A nanobody against the helical face of a bacterial four-helix bundle protein

A tyrosine stood out from one helix of the target, a bacterial four-helix bundle protein, offering both an aromatic ring to lean on and a hydroxyl to bond with. Beside it ran a stretch of small and hydrophobic side chains, bordered by charged ones. All structures here were computed, and every effect on binding is a prediction rather than a measurement.

Target sequence: MTEGNKSKPITSFKDLVIWKTGKELAADIYRITQSFPQEERFGLTDQMRRTSVSIPSNIAEGFNRKYSTDYKKFLYMALGFCGELDTQLEIALMLRLTNPAQIQKVVEKISHESGMLRKLLEKIEASIKERKGLKQKTSFEAPGASPDQT

Starting nanobody sequence: QVQLVETGGGLVQAGGSLRLSCVASGGTLSDYEVGWFRQAPGKERDFVAGIVWIIGLTYYQDSVKGRFTISRDNAKNTVYLQMNSLKPEDTAVYYCKAEYMGRFPGEGGSEVWGRGTLVTVSS

A model of the two together, with the target as the first chain:
């Protein structure tokens, strides 16, 4: 939940902080790469832009999925793109296409996005394990199962 | 496969306005970046404006900022370029491009282009 979304239920991926942060990351990358030399943009500029857009795109796709195992897969993809983007920024720095002052806030934002994705993934993984435990009990028809076990 | 058709080109006086349309068919643009490019005679094709569909991010070449506006209509699967305060140097064939952004590593980068629409700005 962001400051501007008081008490509203989550009804769309656009309500998710992880999606809004991913959108901000994409905007930051488009701004940063706009100053990259024209001769090099077909490689790193294009790659960074696609990578940055893939973060919110995978969050949106996962949110719309029916099953938690599918949601988890897409969130792991988004997390992977966070790492790829961070690496691409390091490469851009090495090639002197940018400098630490220009990218410091974006690097921090990637780290924040990654942390939020990991926390959500932990919750989803715990939920999946809980459901598998319930299914195993039901499938084995555990003798003497009491209501307290549910 | 996404297919693109541009319309709205024509002859206009300097200082005038035109609105270009790019209608997509054969698929949704939600996974695409859509852009306008232009090519003047004897010149390379140059970027004009772009929109990243799913997040609504727009961006422009510096020479058209404040004069041109890119927008989208989700219901009509259409991208517009509103061109105001037109100058003779804006004379070009304007092309719509859709670039697939991908969702998985190694995916993305495929491009689809329209056939273009001619804009002529007379002095």

Residues are numbered sequentially along each chain, without an antibody numbering scheme. In the starting model, the nanobody's E33 in CDR1 hydrogen-bonded to that tyrosine, the target's Y30, while V52, L57 and Y59 of CDR2 gathered around it. CDR3 stretched from the target's R50 toward E61, M77 and F81. Every change below was made in the nanobody, on the best design so far.

Trial 1 changed I to Q at position 55 in CDR2. The isoleucine had rested against the target's W19, K23 and P56, with a backbone hydrogen bond to K23. Predicted binding was greatly reduced, and no reliable bound structure emerged. A polar amide probably suited this patch of rings and lysine methylenes poorly.

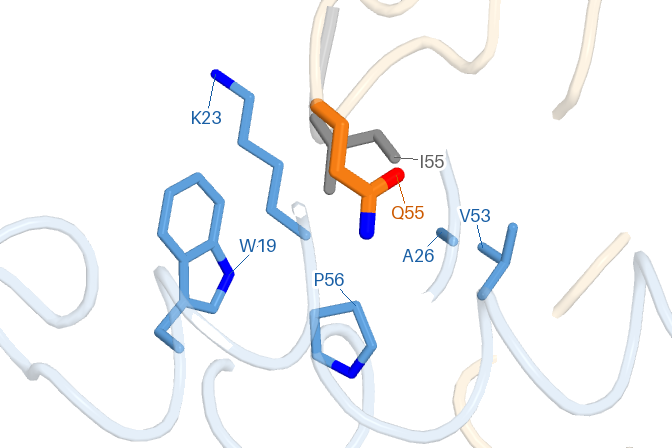
I to Q at position 55, overlaid on the earlier pose near target W19, K23 and P56, with the old side chain gray, the new one orange and target residues blue. Throughout, dashed lines are the polar contacts of just the one model drawn; some don't hold up in repeat predictions, and the text doesn't count them.

Trial 2 changed L to T at position 57, where the leucine had lain against the target's A27 and Y30. The variant ranked far lower and could not be placed with confidence. Threonine is shorter and more polar, and may have left that surface uncovered.

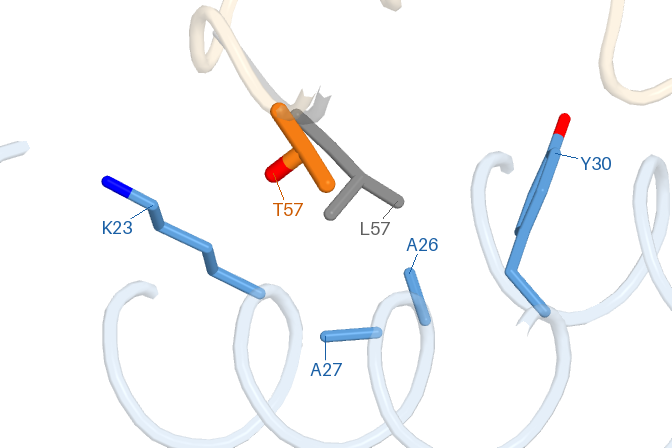
L to T at position 57, overlaid on the earlier pose near target A27 and Y30.

Trial 3 changed I to Y at position 55, again replacing the contact with the target's W19, K23 and P56. This was predicted to be strongly deleterious. No dependable pose was available to explain it, though the ring may have been too bulky.

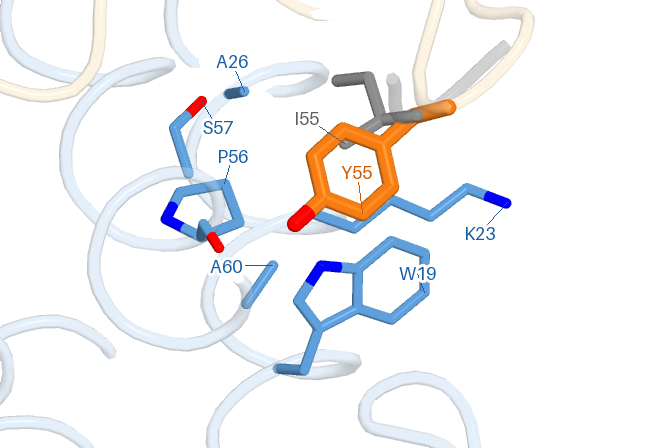
I to Y at position 55, overlaid on the earlier pose near target W19, K23 and P56.

Trial 4 combined V to M at position 52 with Y to H at position 59. Both old residues had touched the target's Y30, and the valine also met V53. The result was a much poorer predicted binder with an uncertain pose. Either the longer methionine or the more polar histidine could have disturbed the cluster around Y30.

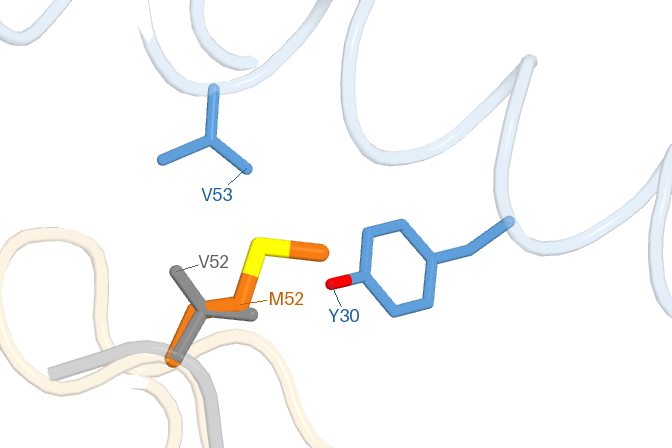
V to M at position 52, overlaid on the earlier pose near target Y30 and V53.

Trial 5 paired L to N at position 57 with M to F at position 101 in CDR3. The leucine had covered the target's A27 and Y30, and the methionine had lain along R50 and V53. Together they were predicted to weaken binding sharply, leaving no convincing complex. Lost hydrophobic cover and a rigid ring replacing a flexible chain were both plausible causes.

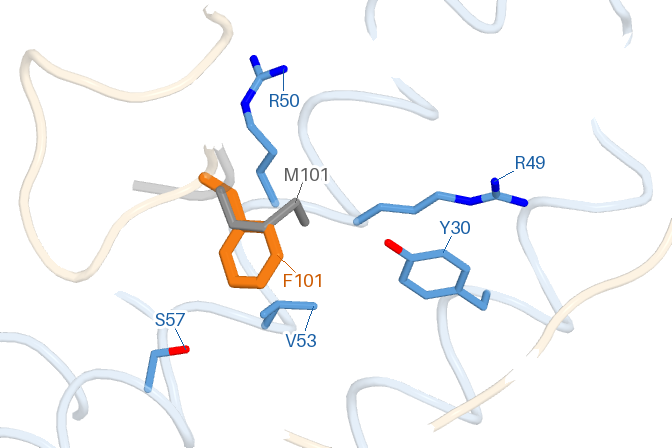
M to F at position 101, overlaid on the earlier pose near target R50 and V53.

Trial 6 changed V to W at position 52 and Y to E at position 59, the two neighbors of the target's Y30 altered in trial 4. It ranked far lower, and its placement was unresolved. The tryptophan may have crowded the site, or the glutamate may have been a poor substitute for an aromatic contact.

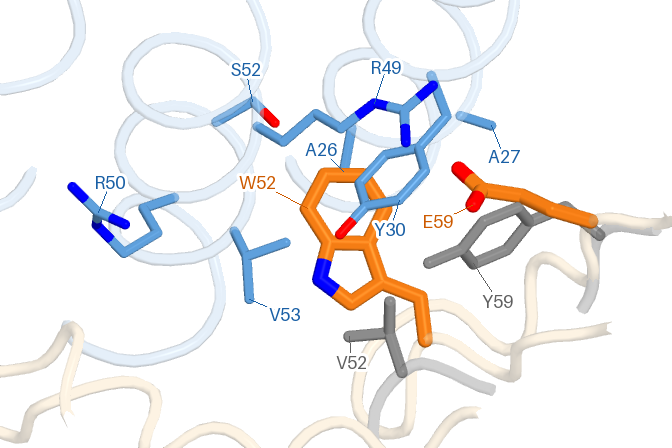
V to W at position 52 and Y to E at position 59, overlaid on the earlier pose near target Y30 and V53.

Trial 7 changed I to M at position 55, exchanging one hydrophobic side chain for another against the target's W19, K23 and P56. Predicted binding was much reduced, with no trustworthy pose. Taken with glutamine and tyrosine, this suggested that isoleucine's compact, branched shape mattered as well as its hydrophobicity.

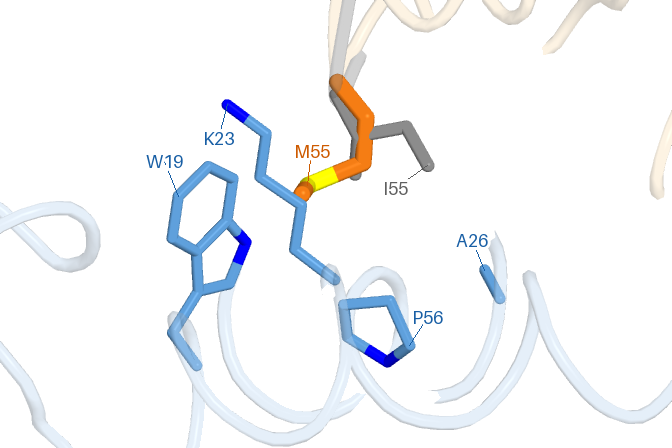
I to M at position 55, overlaid on the earlier pose near target W19, K23 and P56.

Trial 8 joined I to T at position 55, on the same patch, with R to K at position 103. The arginine had formed a salt bridge with the target's E61 and a backbone hydrogen bond to N58. The pair was predicted to be highly deleterious and gave no settled structure. Keeping the branching at one position and the charge at the other was not enough, though the two effects could not be separated.

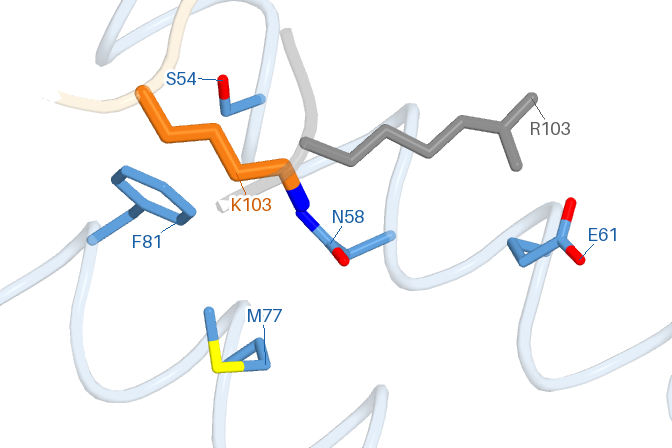
R to K at position 103, overlaid on the earlier pose near target N58 and E61.

Trial 9 changed V to L at position 52 and M to F at position 101. Both old residues had touched the target's V53, the valine also meeting Y30 and the methionine R50. The variant was a far poorer predicted binder, without a credible pose. Two larger side chains may have overfilled the space around V53.

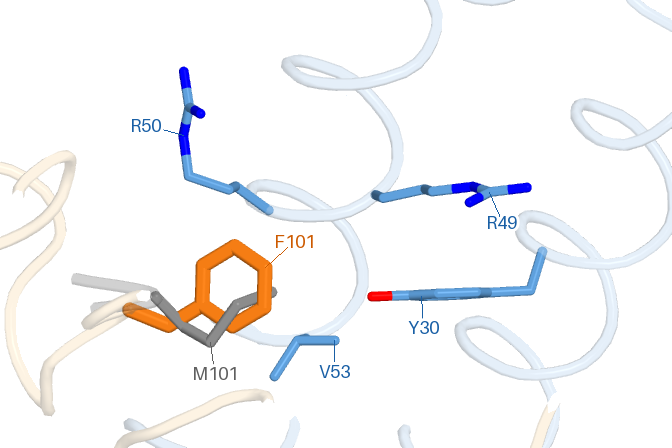
M to F at position 101, overlaid on the earlier pose near target Y30, R50 and V53.

Trial 10 changed R to V at position 103, where the arginine had contacted the target's N58 and E61. It ranked far lower, and the model found no firm placement. Valine has neither the reach nor the charge to pair with an acidic residue, which probably contributed.

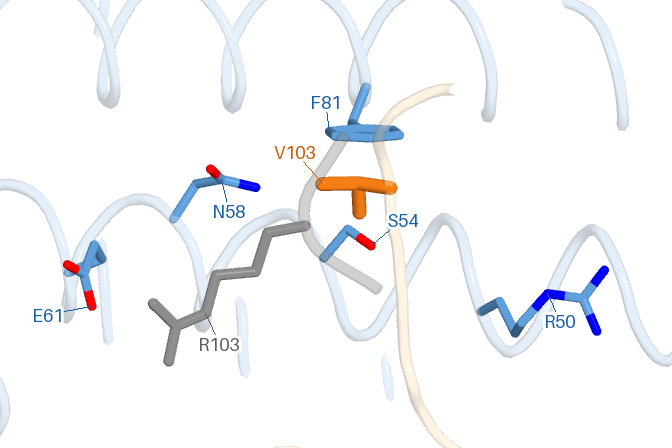
R to V at position 103, overlaid on the earlier pose near target N58 and E61.

Trial 11 combined L to P at position 57 with E to W at position 107. The leucine had rested on the target's A27 and Y30, whereas the glutamate only grazed R50. Predicted binding was severely reduced and the pose was uncertain. Proline may have distorted CDR2, although the tryptophan could also have been responsible.

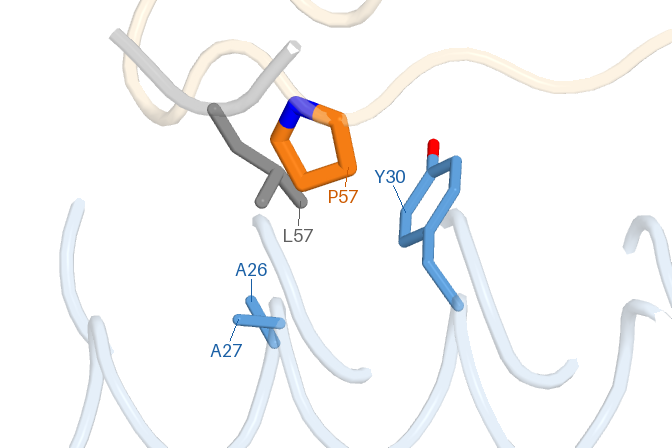
L to P at position 57, with target A26, A27 and Y30.

Trial 12 changed G to R at position 102, whose only contact had been a backbone hydrogen bond to the target's S54. This was predicted to be beneficial, and it became the best design so far. The new arginine lay against the target's S57 and E61, hydrogen-bonded to N58 and took over the E61 salt bridge from the nanobody's R103. Nearby, the nanobody's E99 and Y100 gained contacts with the target's R50, and M101 reached R49. A long, positive side chain probably made use of polar surface that glycine had left open.

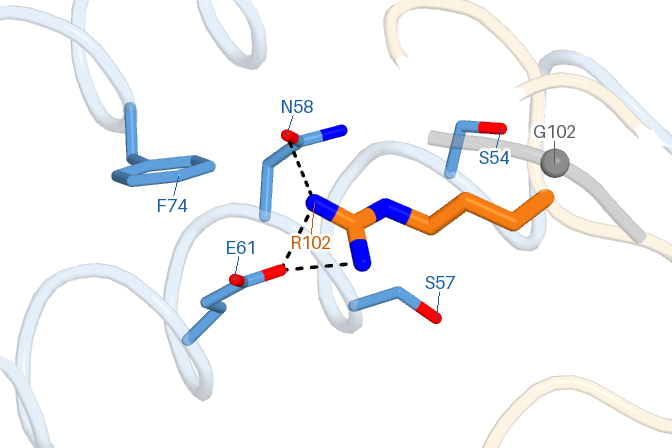
G to R at position 102, with target S54, S57, N58 and E61.

Trial 13, with R102 now in place, changed I to S at position 55 and F to K at position 104. The isoleucine had contacted the target's K23 and P56, while the phenylalanine only brushed N58, M77 and F81. The variant ranked far lower and yielded no reliable complex. Losing the isoleucine was a likely cause given the earlier single changes, but the lysine was not tested alone.

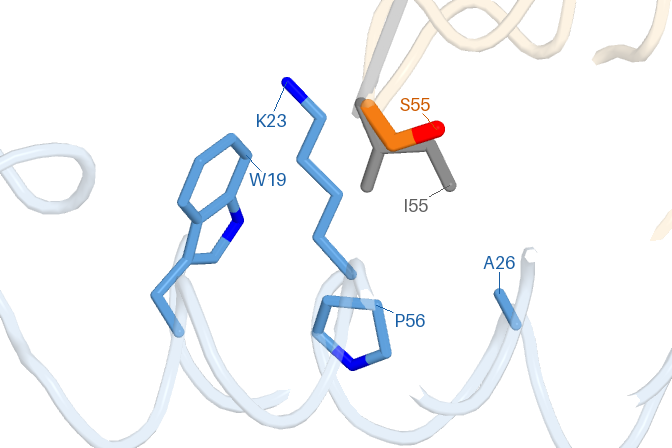
I to S at position 55, overlaid on the earlier pose near target W19, K23 and P56.

Trial 14 changed E to A at position 99. The glutamate had leaned on the target's R50 and formed a salt bridge with it, while also sitting near the acidic D46. The change was predicted to strengthen binding and was carried forward with R102. Alanine made no lasting target contact, and elsewhere the nanobody's E33 stopped packing against Y30 and I55 lost its backbone bond to K23. Relief of repulsion from D46 may have outweighed these losses, but the contacts alone did not explain the gain.

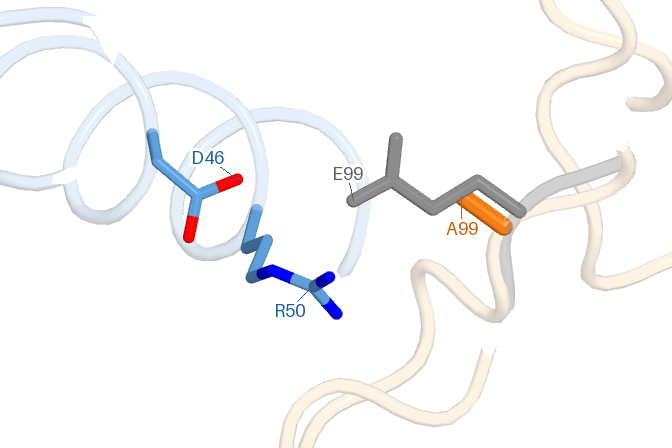
E to A at position 99, with target D46 and R50.

Trial 15 paired R to P at position 103 with F to L at position 104. By this stage the arginine lay against the target's R50 and F81, bonded to T51 and, through its backbone, S54, and formed a salt bridge with E84. The phenylalanine rested on M77 and F81. Predicted binding was greatly reduced. Proline only skimmed R50, leucine had no consistent contact, and the nanobody's I54 left the target's F13. Dismantling the arginine's network was a plausible cause.

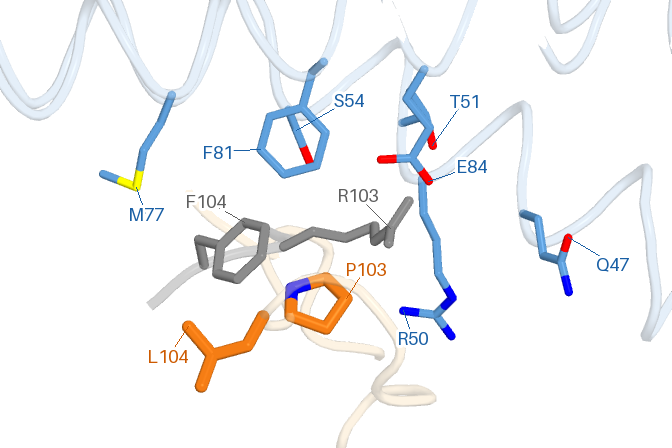
R to P at position 103 and F to L at position 104, with target R50, T51, S54, M77, F81 and E84.

Trial 16 made F to L at position 104 alone, replacing the ring that touched the target's M77 and F81. It was predicted to be roughly neutral and was not kept. Leucine still met M77 but no longer F81. The ring therefore seemed dispensable, which pointed to the proline as the main problem in trial 15.

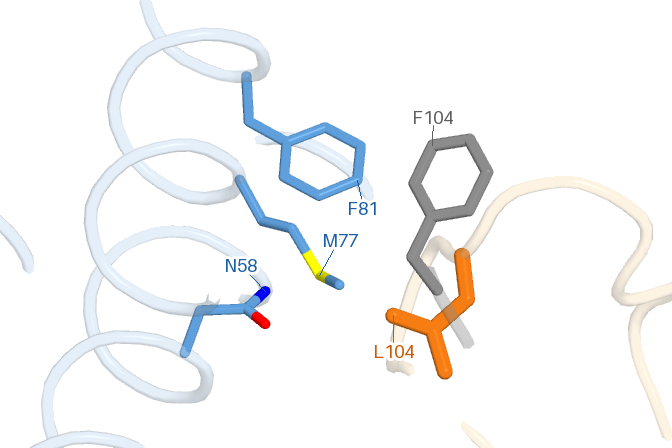
F to L at position 104, with target N58, M77 and F81.

Trial 17 changed I to L at position 54 and R to L at position 103. The isoleucine had touched the target's F13, and the arginine had spanned R50, T51, S54, F81 and E84. This was a much poorer predicted binder. The nanobody's L54 met the target's S57 instead of F13, and R102 lost its contacts with S57 and N58. L103 kept R50, F81 and the backbone bond to S54, but could not engage T51 or E84. Those polar losses may have mattered, though the change at 54 could share the blame.

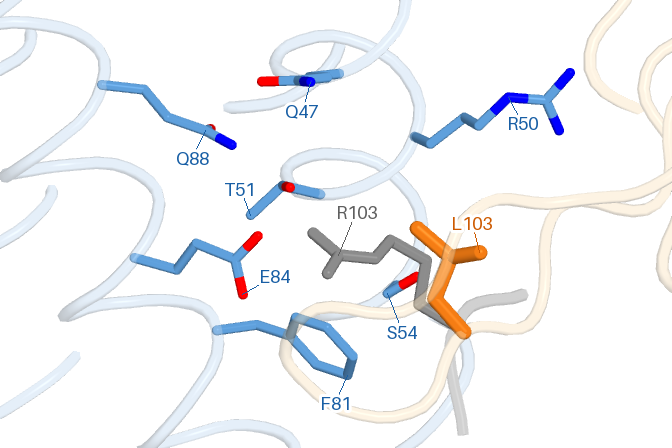
R to L at position 103, with target R50, T51, S54, F81 and E84.

Trial 18 combined F to G at position 104 with E to D at position 111. The phenylalanine had lain on the target's M77 and F81, and the glutamate had no persistent contact. The variant ranked higher, and both changes were kept. G104 only brushed N58, M77 and F81, and D111 grazed R50. The nanobody's R102 gained packing against the target's N58 but lost its E61 salt bridge, while R103 gained a backbone bond to N58 and left R50. The nanobody's D31 also came near the like-charged E61. Glycine may have let the loop settle differently, but neither change was isolated, and the mixed contacts gave no clear explanation.

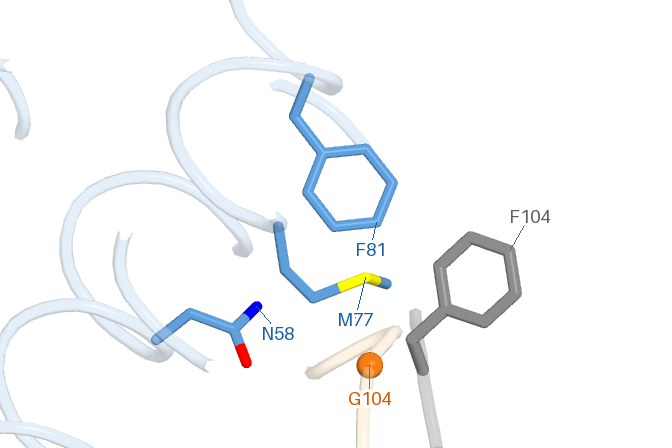
F to G at position 104, with target N58, M77 and F81.

The design from trial 18 was the best overall, ranking far higher than the start with a confidently predicted interface. It carried E to A at position 99, G to R at position 102, F to G at position 104 and E to D at position 111.

Final nanobody sequence: QVQLVETGGGLVQAGGSLRLSCVASGGTLSDYEVGWFRQAPGKERDFVAGIVWIIGLTYYQDSVKGRFTISRDNAKNTVYLQMNSLKPEDTAVYYCKAAYMRRGPGEGGSDVWGRGTLVTVSS

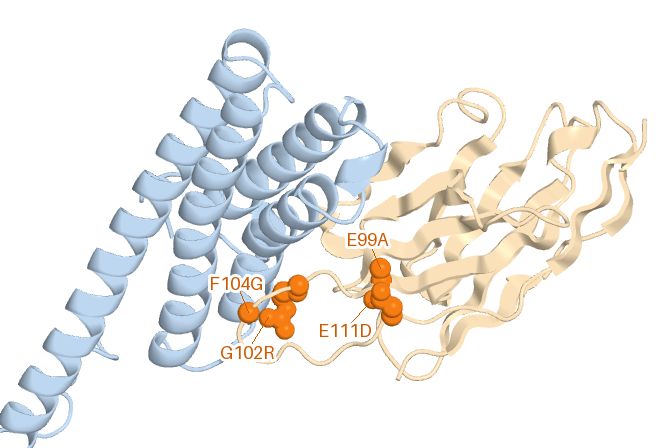
The final complex, with the target pale blue, the nanobody pale orange and side chains that differ from the start shown as orange spheres.

The predictions favored a closely fitted hydrophobic CDR2, with I55 on the target's K23 and P56 and L57 on A27 and Y30. Polar, aromatic and unbranched replacements at 55 all fared badly, as did shortening 57 to threonine. The nanobody's V52 and Y59 around Y30, I54 on F13 and M101 on R50 and V53 also looked worth keeping, although they were only changed in pairs. E33 supplied a hydrogen bond to Y30, and P105 covered the target's K73, F74 and M77.

In CDR3, the predictions favored two arginines, with R102 along the target's S57, N58 and E61, and R103 reaching T51, F81 and E84. They preferred alanine to glutamate at 99, near the target's D46, and did not require a ring at 104. They argued against adding bulk or polarity to the CDR2 contacts, replacing R103, or treating every salt bridge as something to preserve.